# Redesigning a minibinder against an AraC-type transcriptional regulator

The target was a transcriptional regulator from Alphaproteobacteria, containing an amidase domain and an AraC-type DNA-binding HTH domain.

Target sequence: MPMDETGWSALHDHGKDCSQAPASRVRGNASNARCADFVHLVRDRHSGIEAVTAQFHGHAYDMHSHDEWLVGVTHAGVQDFFCRGQRRQSTAGRVILIEPGERHDGQAVHEKGFRYSMLYLPQSWLREEMGGWDADIGFRQTLADDRQLGEAIAAACRAIISAAPRLAADAARDRVVEQLRQHLGRGARPAPAVISPVAERAMDYIQAHYDEPFSLEDLAHAAGATDRFQLSRTFRRRFGTSPHACLVEVRLTKARAMLRSAVPPAEAAFASGFADQSHLGRWFRRAYGLTPAAYRLGCTNVPDGEVTVE

Starting binder sequence: MKDVFKFIERTLADLDRGELTDGQRRILGVEDPSKYSNSALVERMLDGFEAMSDEELREFLERN

Here is the predicted structure of the unmutated complex.
């Protein structure tokens, strides 16, 4: 697993090559007994930025979205991802840029896998750092050849993960902001899908009732659909995903926010509408690459099972 | 009447435990479901259900 040198070693100050909990258990053949997949996440309390370093040898992430701006750099291997209707492949030194709300996945192309660093930049934080902006600001493209930005992302990730002195961490974040400016512009997203009142009512229902159990028939009725087939087809045409996948994504977004606030995983599961912690874990791990407990720990430094809120 | 959402979630849970029933394997329609993402498996199940009449779906969900 020595795909990196000095910078990577500093991030793994424990002397092991693969001590992180894997985000995925997918191994093509058991004979490839290298270091396991891993996701290591640390949240910077001052900015709210989450820094991630990760490695995957197969499937990494189901299709999902985030509330944050995602800016990342591929360090090794080939990182394959879908976004904006196209599959793209990021290789060493290339930069991945994904806007809040943009659905994407992630996977390896080859047995060697891929390794990367990613920053999750809170929307309000980035807007403030940029001095405000007009509506409809987004990334021009999802994949860029920009070595200076890639190096800035890697440096900021190292600073956050290693708990660097505050001035050094601030300087690293400022460099990311500076280098990111040339990639921001007015939106490049595809034209909106066909308007569908049924789909819009279904989305409203999901947003209002995500924390309650309901059936596909309940949703179809609330949306005013003639039947479940009309609902499913018009919803997919309008939003690019099924009503079930959308419900799961809404629930995951809510659970993730609770975990950042140190809510224990079992409580986050119930409050966001999952049946239990195992149900949350199944979807959370496939969407974000780590367990709810690991995410909570990385964001708060509170061990799983402790009561941290009133 | 049994519920499509509940069947989907049960199937994914049963897959994680390696305990798929014959009906679950049939609706998924692939030799090794563990090679697929949750999203892909959900779409396969939904496609299978869309191919059924209301009567066929009701009978399938009661049996499985």
């Amino acid at each position: 697993m020595p795909m990196d040198e000095t910078g990577w070693s500093a991030l793994h100050d424990h002397g092991k090559d693969c001590s992180q909990a894997p985000a995925s258990r997918v191994r093509g053949n058991a004979s490839n007994a290298r270091c396991a997949d891993f996701v290591h996440l640390v949240r910077d309390r001052h900015s709210g930025i989450e820094a991630v370093t990760a490695q995957f040898h197969g499937h990494a992430y189901d299709m999902h979205s985030h509330d944050e701006w995602l800016v990342g750099v591929t360090h090794a291997g080939v990182q394959d991802f879908f976004c904006r209707g196209q599959r793209r492949q990021s290789t060493a030194g290339r930069v991945i840029l994904i806007e809040p709300g943009e659905r994407h996945d992630g996977q390896a192309v080859h047995e060697k896998g891929f390794r990367y660093s990613m920053l999750y930049l809170p929307q309000s934080w980035l807007r403030e750092e940029m001095g405000g902006w007009d509506a409809d600001i987004g990334f021009r493209q999802t994949l860029a050849d920009d070595r200076q930005l890639g190096e800035a992302i890697a440096a900021a990730c190292r600073a956050i993960i290693s708990a660097a002195p505050r001035l050094a961490a601030d300087a690293a974040r400022d460099r990311v902001v500076e280098q990111l400016r040339q990639h921001l512009g007015r939106g490049a997203r595809p034209a909106p899908a066909v308007i569908s009142p049924v789909a819009e009512r279904a989305m409203d229902y999901i947003q209002a009732h995500y924390d309650e159990p309901f059936s596909l028939e309940d949703l179809a009725h609330a949306a005013g659909a003639t039947d479940r087939f009309q609902l499913s087809r018009t919803f997919r045409r309008r939003f690019g995903t099924s009503p079930h996948a959308c419900l799961v994504e809404v629930r995951l977004t809510k659970a993730r926010a609770m975990l950042r606030s140190a809510v224990p995983p079992a409580e986050a599961a119930f409050a966001s509408g999952f049946a239990d912690q195992s149900h949350l874990g199944r979807w959370f791990r496939r969407a974000y690459g780590l367990t709810p407990a690991a995410y909570r720990l990385g964001c708060t430094n509170v061990p799983d099972g402790e009561v941290t809120v009133e | 009447m049994k519920d499509v959402f509940k069947f989907i979630e049960r199937t994914l849970a049963d897959l994680d435990r390696g305990e798929l029933t014959d009906g679950q394997r049939r609706i998924l329609g692939v030799e090794d479901p563990s090679k697929y993402s949750n999203s892909a498996l959900v779409e396969r199940m939904l496609d299978g259900f869309e191919a059924m009449s209301d009567e066929e779906l009701r009978e399938f969900l009661e049996r499985n």

Every structure and binding outcome here was a prediction from a modelled interface, not a measurement.

## Design 1: Asp3→Tyr/Ala13→Trp

The first design put aromatic rings at binder Asp3, in a loop, and Ala13, in helix 1. Their original contacts were unknown, because the starting binder could not be placed reliably on the target.

Predicted affinity decreased. This design had no trustworthy pose either, so contacts could not explain the result. The starting sequence remained the parent.

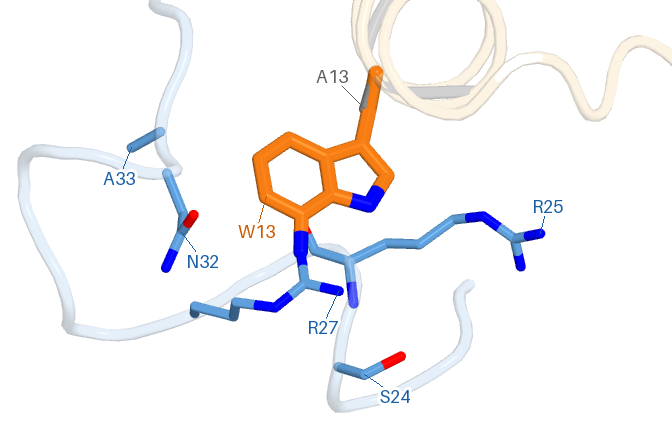
Ala13→Trp near target Ser24, Arg25 and Arg27, with the old binder laid onto the new pose, the old side chain gray, the new one orange and target residues blue. Only one of the repeated predictions is pictured each time, with dashes for its possible hydrogen bonds; the discussion ignores those that don't recur across predictions.

## Design 2: Lys6→Thr/Ser39→Thr

Next, threonine replaced both binder Lys6 in helix 1 and Ser39 in helix 3, again with no known contacts to go on.

By the model, this design was more likely to bind, and it became the parent. Binder Thr6 made no lasting contact, while Thr39 only grazed target Asp62 and Met63. So little contact hardly explained the gain, and neither change could be credited alone.

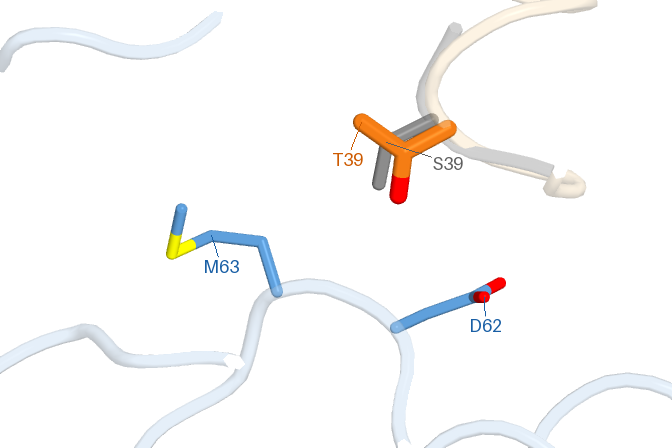
Ser39→Thr beside target Asp62 and Met63.

## Design 3: Asp3→Phe

In the new parent, binder Asp3 rested against target Ser215. Here it became phenylalanine.

The design came out far behind in the prediction and was dropped. The model could no longer settle on a pose. Perhaps a bulky, nonpolar ring was a poor substitute for a small acid beside serine, but there were no dependable contacts to confirm that.

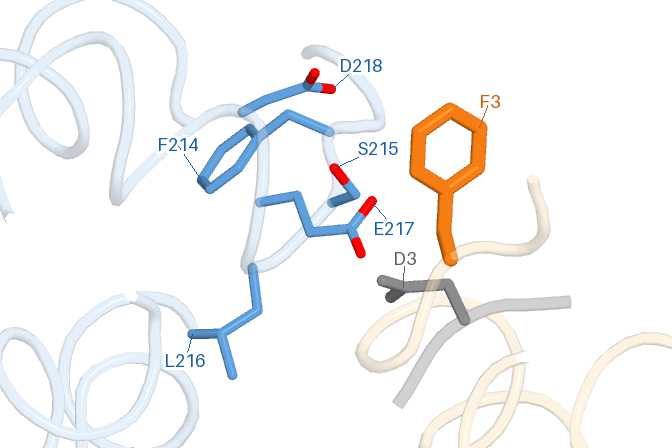
Asp3→Phe with the target stretch from Phe214 to Asp218.

## Design 4: Phe49→Trp

Binder Phe49, in helix 3, hydrogen-bonded through its backbone to target Arg228. Tryptophan enlarged its side chain.

Predicted affinity was essentially unchanged, and the parent stayed. Trp49 kept the same bond, and elsewhere binder Ser37 came to pack on target Asp62. Since position 49 met the target through its main chain, the choice of ring probably mattered little.

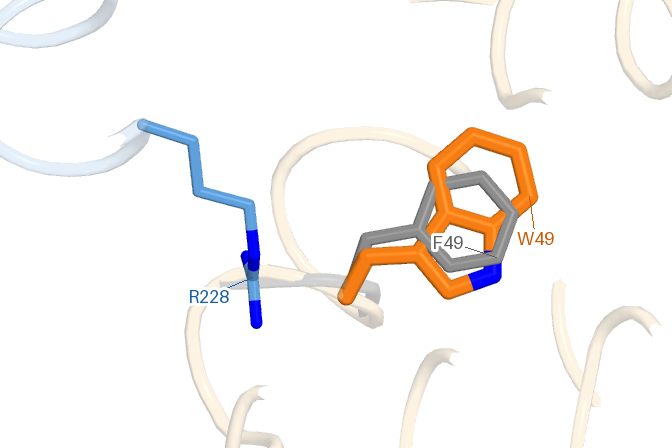
Phe49→Trp next to target Arg228.

## Design 5: Glu9→Asp

Over in helix 1, binder Glu9 hydrogen-bonded to target His244, His279 and Trp283, and also packed against His279 and Trp283. Aspartate offered the same charge on a side chain one carbon shorter.

The model rated this design less likely to bind, so glutamate was retained. Asp9 still bonded to target His244 and packed on His279, but lost the hydrogen bond to His279 and all contact with Trp283. In this parent, at least, the longer reach seemed useful.

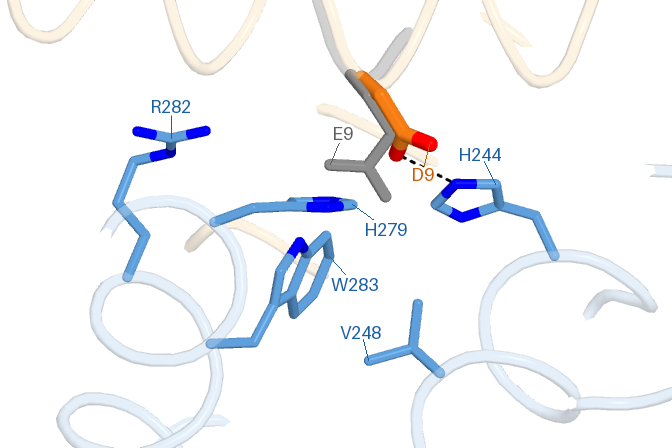
Glu9→Asp among target His244, His279 and Trp283.

## Design 6: Glu9→Gln/Ser34→Ile

The same binder Glu9, with its bonds to the target's histidines and tryptophan, now became glutamine. Alongside it, isoleucine replaced binder Ser34, a loop residue with no persistent target contact.

The pair came out behind in the prediction and was not kept. Gln9 packed on target His279 without any of glutamate's hydrogen bonds, and Ile34 found no steady partner. Glutamine has the length but lacks the charge, so the carboxylate may have mattered, although an effect of Ile34 could not be excluded.

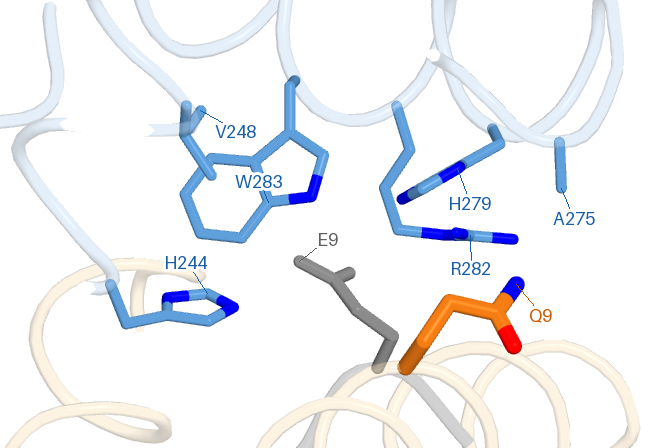
Glu9→Gln with target His244, His279, Arg282 and Trp283.

## Design 7: Asn38→Asp

Binder Asn38, in helix 3, bonded through its backbone to target Asp62 and lay against target Trp283 and Arg286. Aspartate gave it a negative charge with little difference in shape.

Predicted affinity fell, leaving the parent in place. Asp38 formed salt bridges with target Arg282 and Arg286, but its charge also sat close to the negative Asp62, and the backbone bond disappeared. Binder Val42 lost its packing on target Trp283 too. Repulsion and lost packing plausibly outweighed the new bridges.

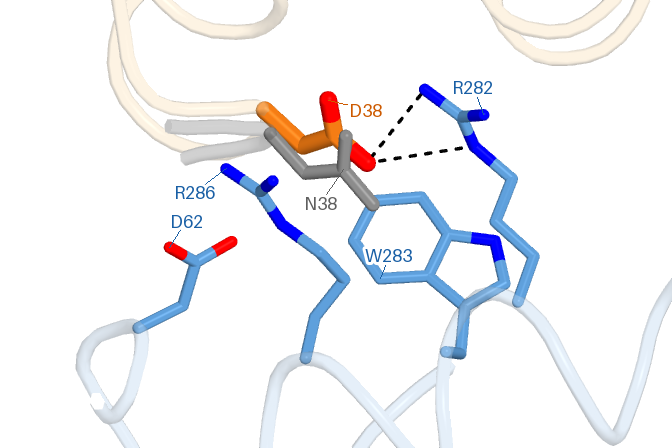
Asn38→Asp amid target Asp62, Arg282, Trp283 and Arg286.

## Design 8: Ser37→Gly

Just before helix 3, the binder's loop residue Ser37 brushed target His59, Asp62 and Arg286. Glycine removed its side chain.

Predicted affinity increased sharply, and this design became the parent. Gly37 had the same faint contacts. Nearby, binder Thr39 gained a backbone hydrogen bond to target Asp62, while binder Asn38 stopped packing on target Arg286. Glycine permits backbone angles that other residues resist, so it may have let the start of the helix sit more comfortably.

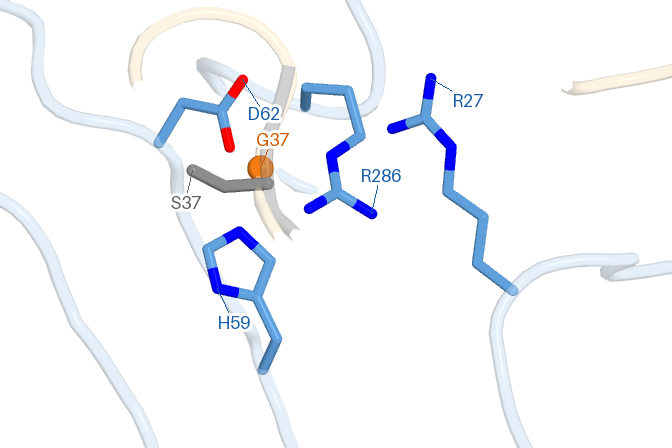
Ser37→Gly near target His59, Asp62 and Arg286.

## Design 9: Glu9→Asp/Glu55→Asp

Two binder glutamates were shortened together. Glu9 by now had a salt bridge to target Arg282 besides its bonds to His244, His279 and Trp283. Glu55, in helix 4, had no regular target partner.

The design finished about level in the prediction, and neither change was carried forward. The pose shifted, Asp9 held only target His279, and binder Glu50 lost its salt bridge to target Arg236. The contacts did not explain why these losses cost so little. The shift or Asp55 may have compensated, so the value of glutamate's reach appeared to depend on context.

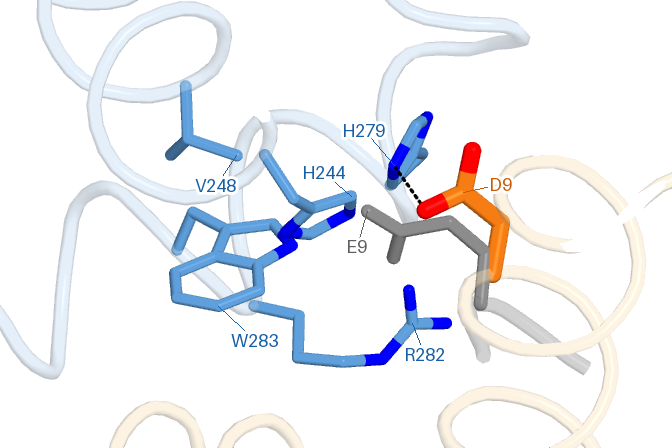
Glu9→Asp shown with target His244, His279, Arg282 and Trp283.

## Design 10: Asn38→Asp

Aspartate returned to binder position 38, this time beside Gly37. In this parent, Asn38 bonded through its backbone to target Asp62, hydrogen-bonded to the backbone of target Arg282 and packed on Trp283.

By the model, the result was far less likely to bind, and it was discarded. Asp38 again bridged to target Arg282 and Arg286 while facing the like charge of Asp62, though its backbone bond survived. The bond to the Arg282 backbone vanished, as did binder Glu9's salt bridge and binder Val42's packing on target Trp283. Binder Leu12 gained a backbone bond to target Arg282. Both attempts suggested that a neutral amide suited this patch of mixed charges better.

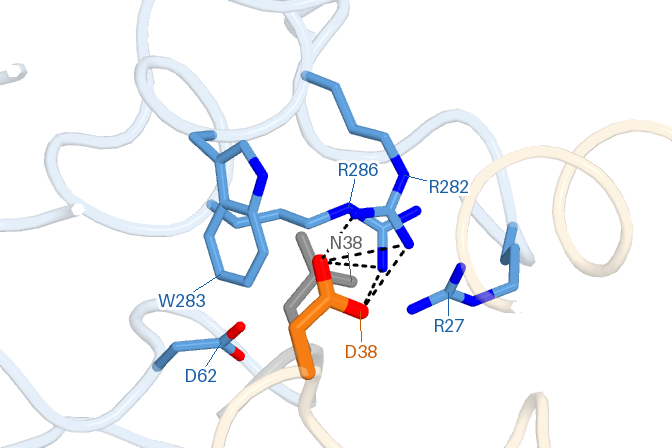
Asn38→Asp with target Arg27, Asp62, Arg282, Trp283 and Arg286.

## Design 11: Asp3→Glu

Binder Asp3, still lying against target Ser215, was lengthened to glutamate.

This one came out behind its parent in the prediction and was set aside. Glu3 kept the packing and added a hydrogen bond to the backbone of target Leu216. Farther away, however, binder Phe49 and Glu50 lost their hydrogen bonds to target Arg228 and Ser232, respectively. The local gain may have come at the expense of helix 3's fit.

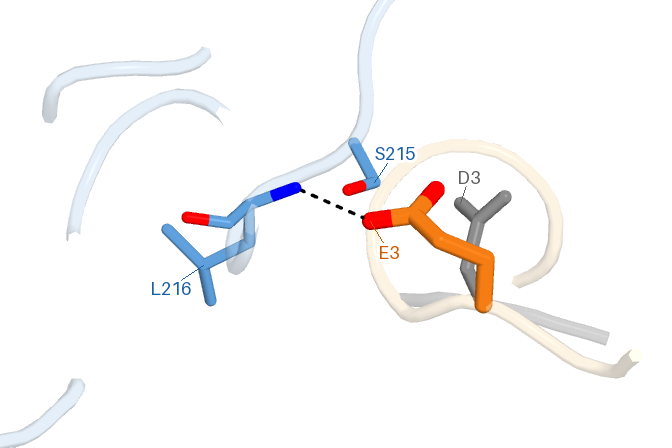
Asp3→Glu alongside target Ser215 and Leu216.

## Design 12: Leu46→Phe

Binder Leu46, in helix 3, only just reached target Arg236 and Ser242. Phenylalanine put a larger, flat side chain there.

The prediction placed this design far ahead, making it the parent. Phe46 packed against target Leu216, Ser232, Ser242, Pro243 and His244. The pose shifted, binder Glu43 gained hydrogen bonds to target Arg236 and Thr241, and binder Glu9 now packed on target His244. Binder Thr39 gave up its backbone bond to target Asp62. The ring probably filled space that leucine had left open, and helped its neighbours engage.

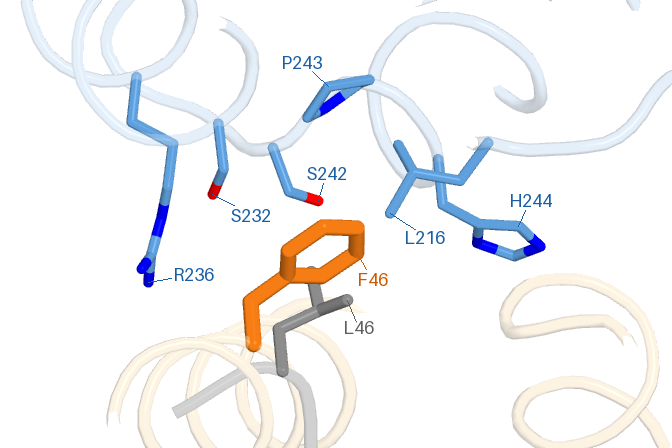
Leu46→Phe among target Leu216, Ser232, Ser242, Pro243 and His244.

## Design 13: Phe46→Tyr

Tyrosine then added a hydroxyl to binder Phe46, the ring lying between target Leu216, Ser232 and the stretch from Ser242 to His244.

Predicted affinity decreased, so phenylalanine stayed. Tyr46 kept most of the packing but lost target Leu216. Binder Glu50 also lost a salt bridge to target Arg233, while binder Asp16 gained contact with target Arg282. The site seemed to welcome a ring but not the added length and polarity of a hydroxyl.

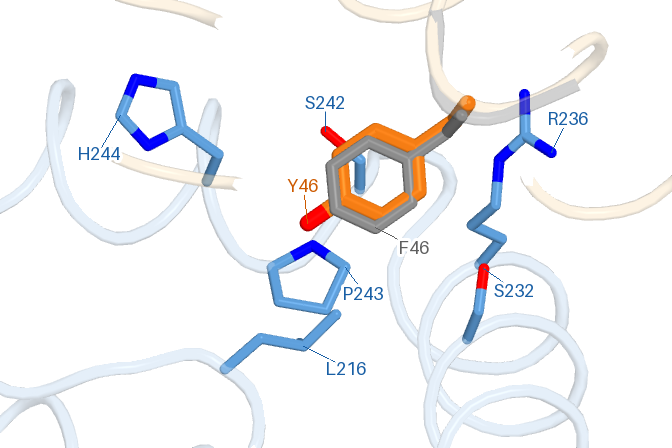
Phe46→Tyr with target Leu216, Ser232, Pro243 and His244.

## Design 14: Phe5→Arg

Binder Phe5, in helix 1, nestled against target Phe214, Ser215, Leu216, His244 and Leu247. Arginine replaced that ring with a flexible, positive side chain.

The design was much less likely to bind, by the model, and was not kept. Arg5 hydrogen-bonded to target His244 and the Phe214 backbone, but packed only on His244 and brought its charge near target Arg251. Binder Phe49 and Ser53 lost their backbone bonds to target Arg228, and binder Glu50 its packing on target Ser232, though binder Phe46 gained packing on target Arg236. The new polar bonds apparently could not repay the lost hydrophobic contact and the repulsion.

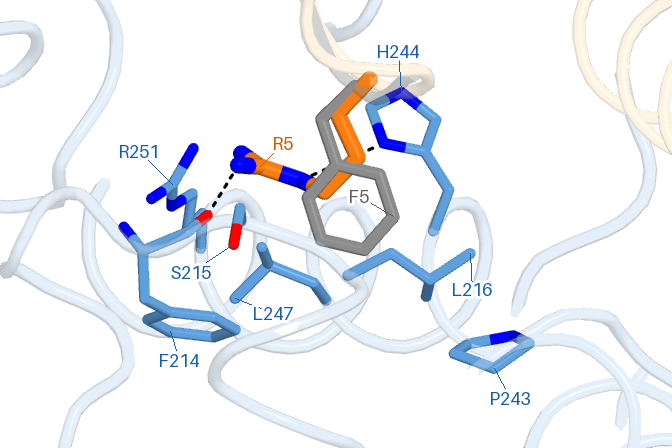
Phe5→Arg near target Phe214, Leu216, His244, Leu247 and Arg251.

## The final design: Lys6→Thr/Ser37→Gly/Ser39→Thr/Leu46→Phe

Design 12 was the best overall. It came out far ahead of the start in the prediction, with a confidently modelled interface.

Final binder sequence: MKDVFTFIERTLADLDRGELTDGQRRILGVEDPSKYGNTALVERMFDGFEAMSDEELREFLERN

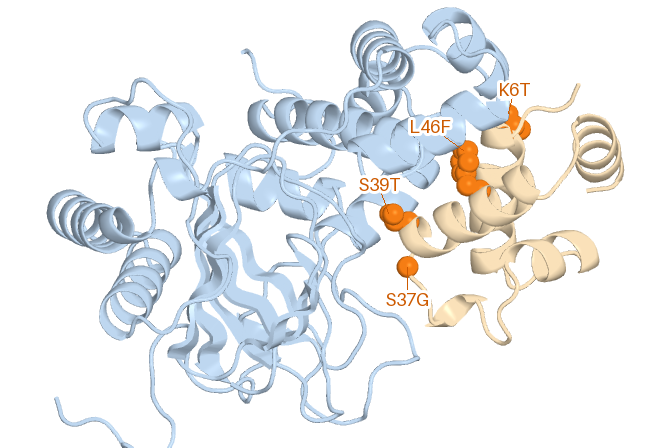
The whole final complex, with the target pale blue, the binder pale orange and the side chains that differ from the start as orange spheres.

So what did this target want? The predictions favored phenylalanine at binder positions 5 and 46, both packed against target Leu216 and His244. They leaned toward glutamate at binder position 9, reaching target His244, His279, Arg282 and Trp283, although aspartate was tolerated in one pairing. They also preferred a short acid at binder position 3, glycine at 37 and neutral asparagine at 38. The threonines at 6 and 39 were supported only as a pair.

Around that core, binder Glu43, Asp47, Glu50 and Asp54 formed salt bridges along target Arg228, Arg233 and Arg236, while binder Ile8, Leu12 and Val42 covered target His244 and Trp283. That suggested acids for the first group and nonpolar side chains for the second, though none was varied. Binder position 49 accepted either ring tried.

The predictions argued against a positive charge at binder position 5, a hydroxyl on the ring at 46, larger residues at 3, and an acid at 38, where the target's arginines came with Asp62 close by.